# Designing a nanobody against dynein light chain

A glutamate projects from a helix of dynein light chain from *Didymodactylos carnosus*. It belongs to the site studied here, along with a short strand and loops carrying further acidic and polar residues.

Target sequence: MSSIKSTSSSHVKASEMNSRMEQDAVEVAREALSRASSEREAAEHIKRHFDQKHRPNNWSCIVGRNFGSYVSYAQDHFINFSVGPTDVLLFRNS

Starting nanobody: DVQLVESGGGLVQPGGSLRLSCAASESIINKYRMAWYRQGPGEQRELVAVIYYNGGIKYADSVKGRFTISRDNAKNMVYLLMSNLRPEDTAVYYCNRRRDDPWGQGTQVTVSS

The predicted pose of the binder on its target:
């Protein structure tokens, strides 16, 4: 496994996504976290990307550190991962 | 990247039992939904059982009450305990984590007298 010098490492904590969608989630999260001025802004960027690219448009995203979560989600549309010290929860509402 | 290897298949008489195993090359069994599929001769691959990352379980109607999916996170293993086997359960069985991951070689289960 190679590391990318310009980005923090990412680690999947739980996933019920296919590999294409999982890769997209990680990539957009890295971009959003590198550019956003706040965790809320990063979460909005990720959510909007998924709404546009992965229909239907009913995605939710939470970005932060040291949070617990337990949510309902549409089958096969859930991921929880980290980018560096930041946790991202991304799922589509059912 | 992650390799999944199926084993435990064989020839068994109707009414018999087998336990299939799916060994993962990395410690990922509790992070992903894991599923068993099967493909009989001339048939399309079909879902048999799913265990979700949070422990929820779902079975195909054709195997409900006869098959049990489980996992052992310490051993990086997913299991399918098959009981009361029938000739129509004859198939190659595959384990899988992400729907678009490549399929392994599978393990053959043959139920005949």
């Amino acid at each position: 496994m190679s590391s990318i010098k310009s980005t923090s490492s990412s680690h999947v904590k739980a996933s019920e996504m296919n590999s294409r969608m999982e890769q997209d989630a990680v990539e957009v999260a890295r971009e959003a976290l590198s550019r956003a001025s706040s965790e809320r802004e990063a979460a909005e960027h990720i959510k909007r990307h998924f709404d546009q690219k992965h229909r239907p448009n009913n995605w939710s995203c939470i970005v932060g550190r040291n949070f617990g979560s337990y949510v309902s989600y549409a089958q096969d549309h859930f991921i929880n991962f980290s980018v560096g010290p930041t946790d991202v929860l991304l799922f589509r509402n059912s | 990247d992650v390799q999944l290897v199926e084993s435990g298949g064989g020839l068994v008489q109707p009414g018999g039992s087998l336990r299939l195993s799916c060994a993962a090359s990395e410690s990922i069994i509790n992070k992903y939904r894991m599923a068993w599929y099967r493909q009989g001769p001339g048939e399309q691959r079909e879902l048999v059982a799913v265990i979700y990352y949070n422990g929820g379980i779902k079975y195909a109607d054709s195997v409900k009450g006869r098959f049990t999916i489980s996992r052992d996170n310490a051993k990086n293993m997913v299991y399918l305990l098959m009981s009361n086997l029938r000739p129509e359960d004859t198939a190659v069985y595959y384990c899988n984590r992400r729907r678009d991951d490549p399929w392994g070689q599978g393990t053959q289960v043959t139920v005949s007298s």

All structures and outcomes here are computed, and none has been measured. Residues are numbered sequentially along each chain, without an antibody numbering scheme. Every change is in the nanobody, whose binding loops are CDR1, CDR2 and CDR3. Each variant is compared with the parent sequence, the best design up to that point.

## Tyr32 to Asn and Arg98 to Asp

What happens with Asn at CDR1 position 32 and Asp at CDR3 position 98? The variant comes out far behind in the prediction, with no reliable pose.

In the parent, Tyr32 lies against the target's Val12, Ser15 and helical Glu22, hydrogen-bonding to that glutamate. Arg98 rests on the target's Asn18 and Ser19 and forms a salt bridge with Glu22. Asn may be too short and Asp may repel the glutamate, but their effects cannot be separated.

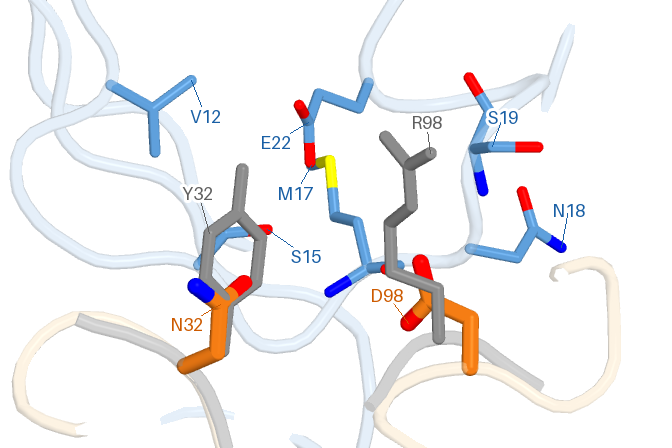
Arg98 to Asp and Tyr32 to Asn, laid onto the earlier pose, with old side chains gray, new ones orange and target residues, including Ser15, Ser19 and Glu22, blue. Throughout, dashed lines are the polar contacts of just the one model drawn; only those that persist from model to model count as bonds in the text.

## Tyr52 to Ile

How does Ile compare with Tyr at CDR2 position 52? It comes out ahead in the prediction and joins the parent sequence.

Both side chains pack against the target's Glu16. The binder's Arg33 stops touching that residue, and Tyr53 loses a backbone hydrogen bond to it. The compact Ile may fit more easily, but the contacts do not explain the gain.

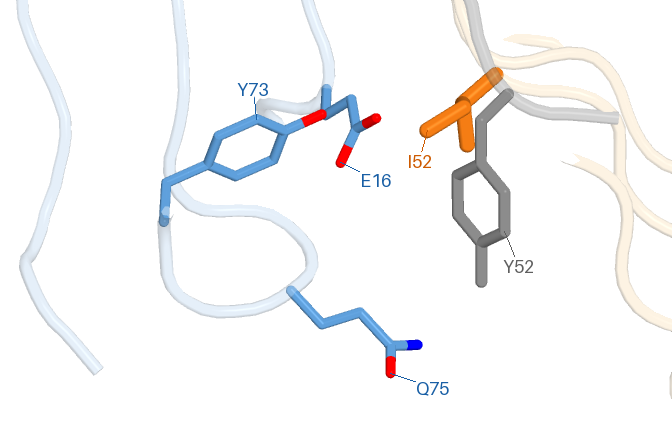
Tyr52 to Ile, with the target's Glu16, Tyr73 and Gln75.

## Tyr32 to Ile

What does the same change do in CDR1? Here the prediction puts Ile far behind, and the parent stays.

No dependable pose emerges. Ile has neither the ring that lies against the target's Val12 and Ser15 nor the hydroxyl that reaches Glu22, so hydrophobic character alone seems insufficient.

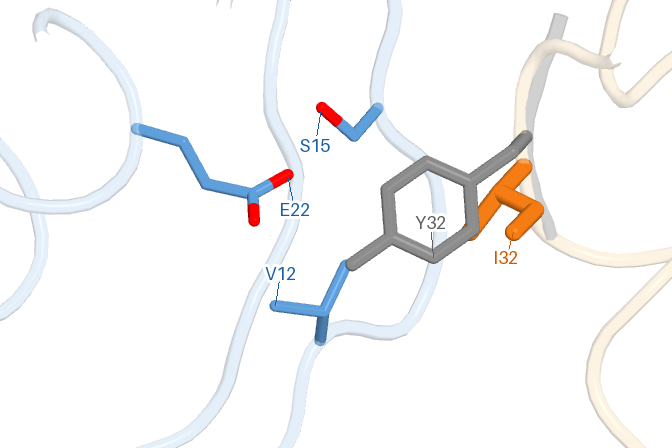
Tyr32 to Ile, with the target's Val12, Ser15 and Glu22.

## Tyr32 to Phe

How does Phe, a tyrosine without its hydroxyl, fare at position 32? It comes out behind in the prediction and is dropped.

The ring still meets the target's Val12 and Ser15, but the packing and hydrogen bond with Glu22 disappear. Together with the Ile variant, this suggests that the ring helps seat the loop while the hydroxyl adds a useful polar link.

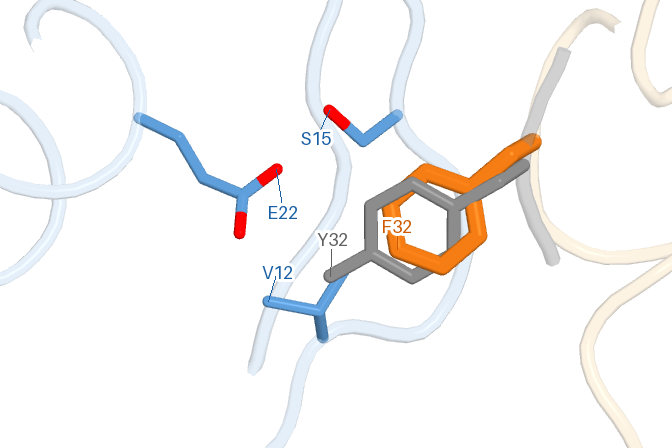
Tyr32 to Phe, with the target's Val12, Ser15 and Glu22.

## Gly56 to Lys and Lys58 to Arg

What follows from placing Lys at 56 and Arg at 58 in CDR2? The pair comes out ahead in the prediction, and both changes are carried forward.

Lys58 only grazes the target's Gln75, whereas Arg58 hydrogen-bonds to it, plausibly helped by its longer reach. The binder's Arg33 also regains its packing on the target's Glu16. Position 56 makes no lasting contact before or after, though neither change is tested alone.

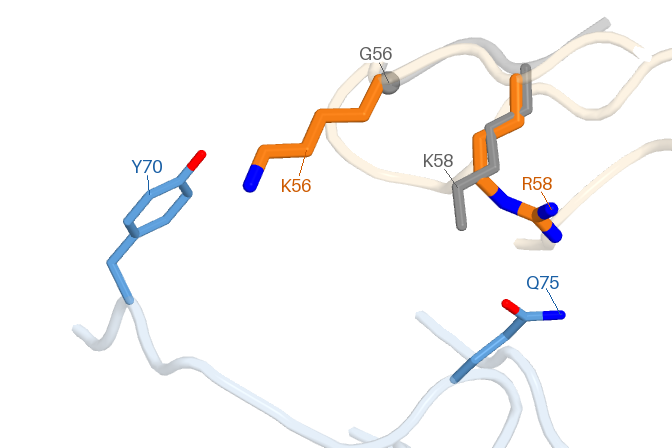
Lys58 to Arg and Gly56 to Lys, with the target's Tyr70 and Gln75.

## Ile52 to Tyr and Arg98 to Lys

What if position 52 returns to Tyr while Arg98 becomes Lys? This variant lands far behind in the prediction and is set aside.

It has no reliable pose. Tyr52 allowed one in the starting design, so suspicion falls on Lys98, without proof. Lysine keeps the charge but lacks arginine's flat guanidinium group, which may suit packing on the target's Asn18 and Ser19 while pairing with Glu22.

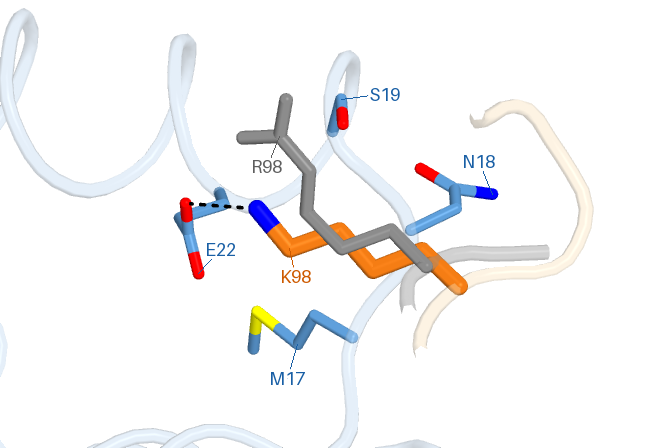
Arg98 to Lys, with the target's Met17, Asn18, Ser19 and Glu22.

## Ile52 to Arg and Arg99 to Met

How does the binder respond to Arg at 52 and Met at CDR3 position 99? In the prediction it falls far behind the parent.

Arg52 keeps the packing on the target's Glu16, adds a salt bridge to it and touches Tyr73. The binder's Tyr53 also gains packing on Glu16. Uncharged Met99, however, gives up Arg99's packing and salt bridge with the target's Asp76. That loss may outweigh the gains, or Arg52 may itself fit poorly.

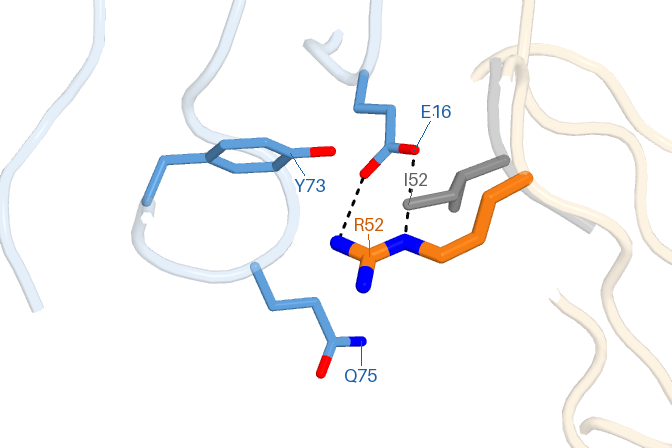
Ile52 to Arg, with the target's Glu16, Tyr73 and Gln75.

## Tyr32 to Lys and Arg98 to Ser

What comes of Lys at 32 together with Ser at 98? The variant comes out far behind in the prediction, without a trustworthy pose.

Lys32 could in principle pair with the target's Glu22, but it offers no ring for Val12 and Ser15. Ser98 is too short and uncharged to reproduce the arginine's salt bridge. Either loss could be responsible.

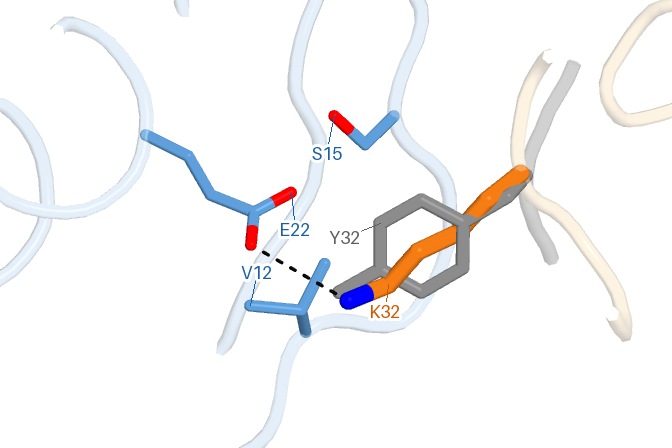
Tyr32 to Lys, with the target's Val12, Ser15 and Glu22.

## Lys31 to Glu

What does reversing the charge at CDR1 position 31 do? Glu comes out behind in the prediction, so Lys remains.

Both residues pack on the target's Lys13 and make a backbone-to-backbone hydrogen bond with Ser15. Glu gains no salt bridge with Lys13, and the binder's Arg33 loses one it has in the parent with the target's Asp76. The cost may therefore be indirect.

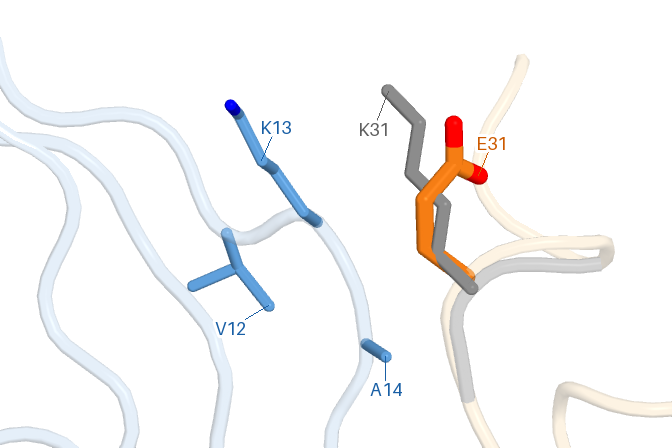
Lys31 to Glu, with the target's Val12, Lys13 and Ala14.

## Arg58 to Val and Arg98 to Ser

What happens when these CDR2 and CDR3 arginines become Val and Ser? The prediction leaves the variant far behind, with its placement uncertain.

Val58 cannot supply the side-chain hydrogen bond to the target's Gln75, and Ser98 cannot form the salt bridge to Glu22. Every replacement of Arg98 has lost the pose, though always alongside another change.

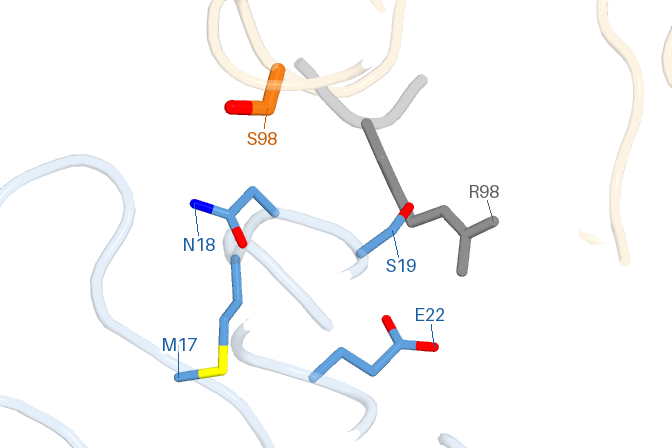
Arg98 to Ser, with the target's Met17, Asn18, Ser19 and Glu22.

## Asn54 to Arg and Asp100 to Tyr

How do Arg at CDR2 position 54 and Tyr at CDR3 position 100 fare together? They come out far behind in the prediction, and no convincing pose forms.

Asn54 merely brushes the target's Tyr70. Asp100 packs on the target's Asn18 and Ser19 and hydrogen-bonds to Ser19 and the backbone of Ser19 and Arg20. A short carboxylate suits the exposed backbone NH groups at a helix's start, which a bulky Tyr would probably serve poorly. Arg54 may also contribute.

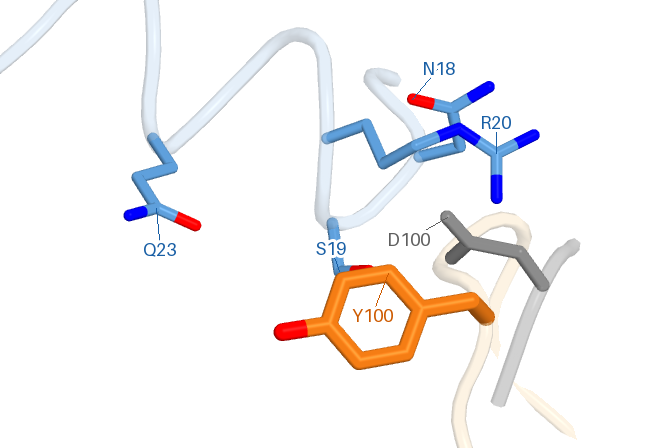
Asp100 to Tyr, laid onto the earlier pose, with the target's Asn18, Ser19, Arg20 and Gln23.

## Tyr32 to Trp and Asp100 to Arg

What about Trp at 32 with Arg at 100? This pair ends up far behind in the prediction and has no dependable pose.

Trp is larger than Tyr and lacks its hydroxyl for the target's Glu22. Arg100 puts a positive hydrogen-bond donor where the helix backbone at Ser19 and Arg20 favors an acceptor. Both are plausible mismatches.

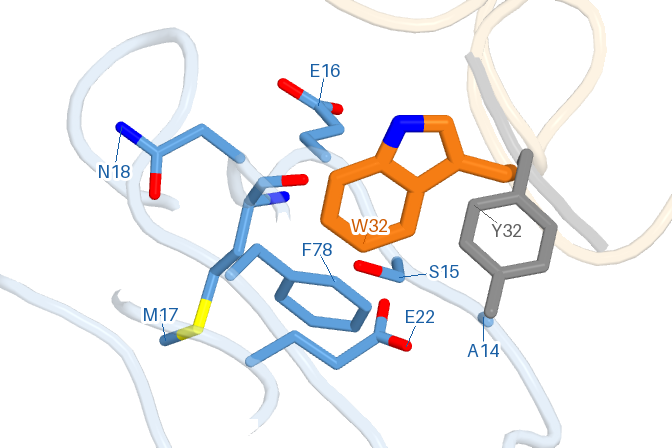
Tyr32 to Trp, laid onto the earlier pose, with target residues including Ser15, Glu16, Glu22 and Phe78.

## Asp101 to Asn

What is the effect of replacing Asp with its amide at CDR3 position 101? Asn comes out far behind in the prediction, leaving the parent in place.

No reliable pose remains, although Asp101 only skims the target's Ser19. The contacts do not account for so large an effect. Perhaps its charge helps shape CDR3 beside the binder's arginines.

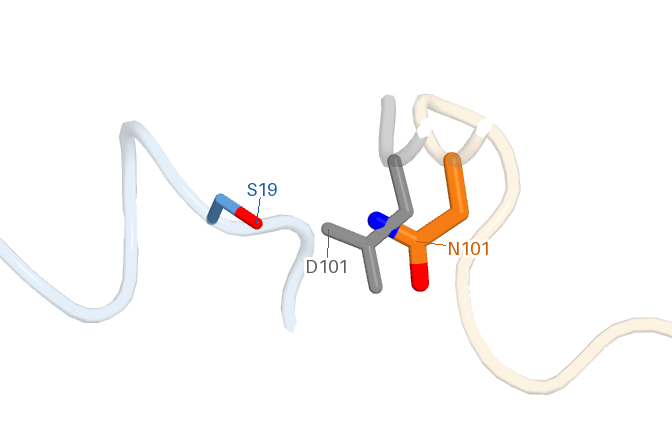
Asp101 to Asn, with the target's Ser19.

## Tyr32 to Phe and Asn54 to Arg

How does Phe32 behave in combination with Arg54? The prediction places this variant far behind the parent.

Arg54 packs on the target's Tyr70 and hydrogen-bonds to the backbone of Val71. Phe32 again keeps Val12 and Ser15 but loses Glu22, and the binder's Arg33 leaves the target's Glu16. Phe32 alone cost less on an earlier parent, so Arg54 may add a penalty despite its new contacts.

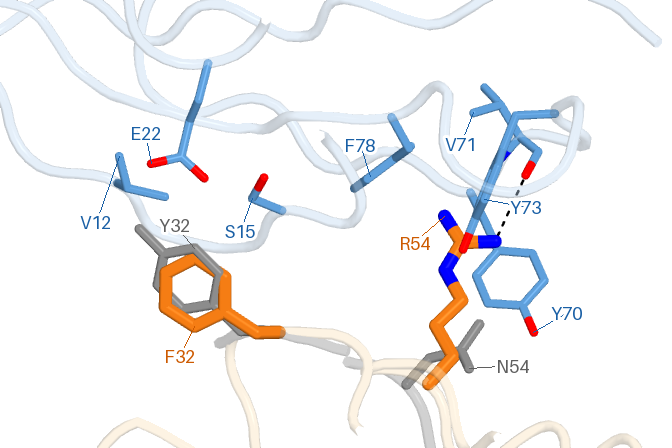
Tyr32 to Phe and Asn54 to Arg, with target residues including Val12, Ser15, Glu22, Tyr70 and Val71.

## Asn54 to Gly

What if position 54 has no side chain? Gly comes out behind in the prediction and is not kept.

The faint contact with the target's Tyr70 vanishes. That seems little to lose, so added flexibility in CDR2 may play a part.

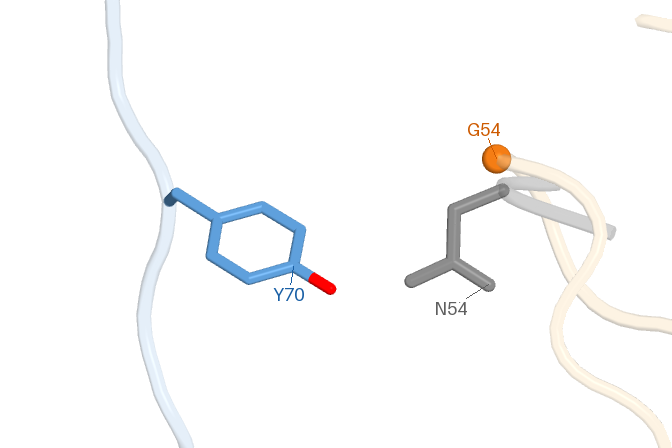
Asn54 to Gly, with the target's Tyr70.

## Tyr53 to Trp and Asp100 to Glu

What results from Trp at CDR2 position 53 and Glu at 100? The variant comes out far behind in the prediction.

Trp53 keeps the tyrosine's packing on the target's Ala14 and Phe78, and trades packing on Tyr73 for a hydrogen bond. Glu100 still touches the target's Asn18 but loses Asp100's hold on Ser19 and the Arg20 backbone. The binder's Tyr32 also stops packing on Glu22, and Arg99 loses its salt bridge to Asp76. Glu may be too long for the helix start, although Trp could also shift the pose.

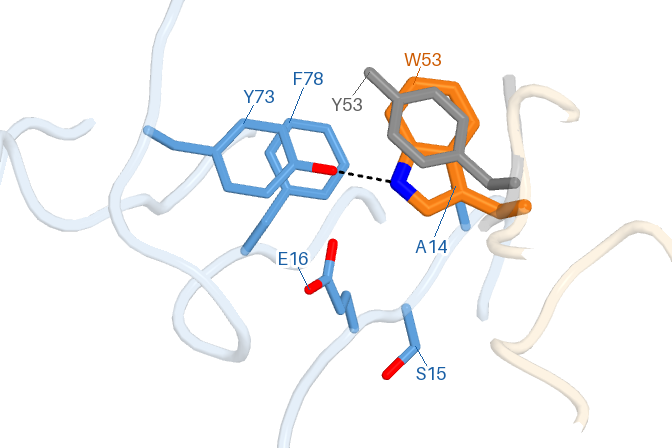
Tyr53 to Trp, with the target's Ala14, Ser15, Glu16, Tyr73 and Phe78.

## Ile29 to Val and Tyr53 to Ser

What happens with Val at CDR1 position 29 and Ser at 53? Together they come out ahead in the prediction and enter the parent sequence.

Neither Ile29 nor Val29 holds a contact with the target. Ser53 keeps the packing on the target's Ala14 but gives up Tyr73 and Phe78, while the binder's Arg99 gains a hydrogen bond to the backbone of Glu16. Less bulk may let the loops settle better, but neither change can be credited alone.

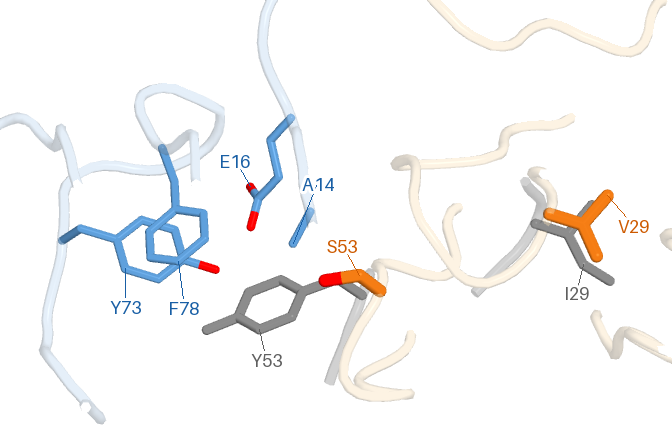
Tyr53 to Ser and Ile29 to Val, with the target's Ala14, Glu16, Tyr73 and Phe78.

## The resulting design

The best design overall combines Ile29 to Val, Tyr52 to Ile, Tyr53 to Ser, Gly56 to Lys and Lys58 to Arg. It comes out far ahead of the start in the prediction, with a confidently modelled interface.

Final nanobody: DVQLVESGGGLVQPGGSLRLSCAASESIVNKYRMAWYRQGPGEQRELVAVIISNGKIRYADSVKGRFTISRDNAKNMVYLLMSNLRPEDTAVYYCNRRRDDPWGQGTQVTVSS

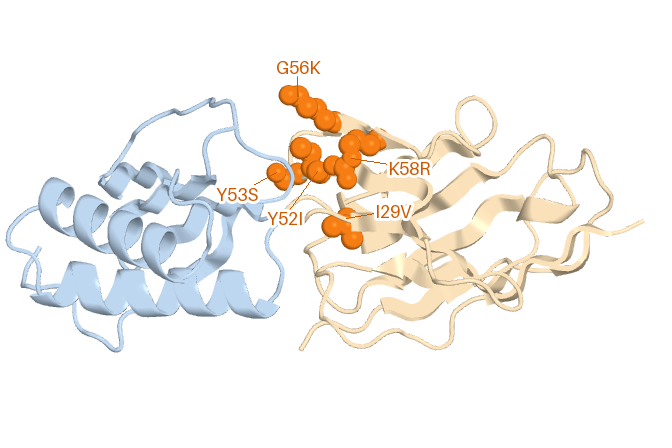
The whole final complex, with the target pale blue, the binder pale orange and side chains that differ from the start as orange spheres.

## What this target wants from a binder

The predictions favor meeting the target's Glu22 with Tyr32 and Arg98. Position 32 needs both a ring against Val12 and Ser15 and a hydroxyl for the glutamate. At the start of the target's helix they favor a short acid, Asp100, with Asp101 retained beside it. The evidence for Arg98 and Asp100 comes only from paired changes.

Elsewhere, the modelled interface uses Arg33 and Arg99 against the target's Glu16 and Asp76, Arg58 against Gln75, and the backbones of Lys31 and Arg33 against Ser15. In CDR2, the favored design has compact Ile52 and Ser53 on the target's Glu16 and Ala14, and keeps Asn54.

The predictions argue against Glu at 31, Gly at 54 and removing the charge at 101. They also counsel caution with similar-looking replacements, such as Phe for Tyr32, Lys for Arg98 or Glu for Asp100, and with trading established polar links for new contacts made by larger CDR2 side chains.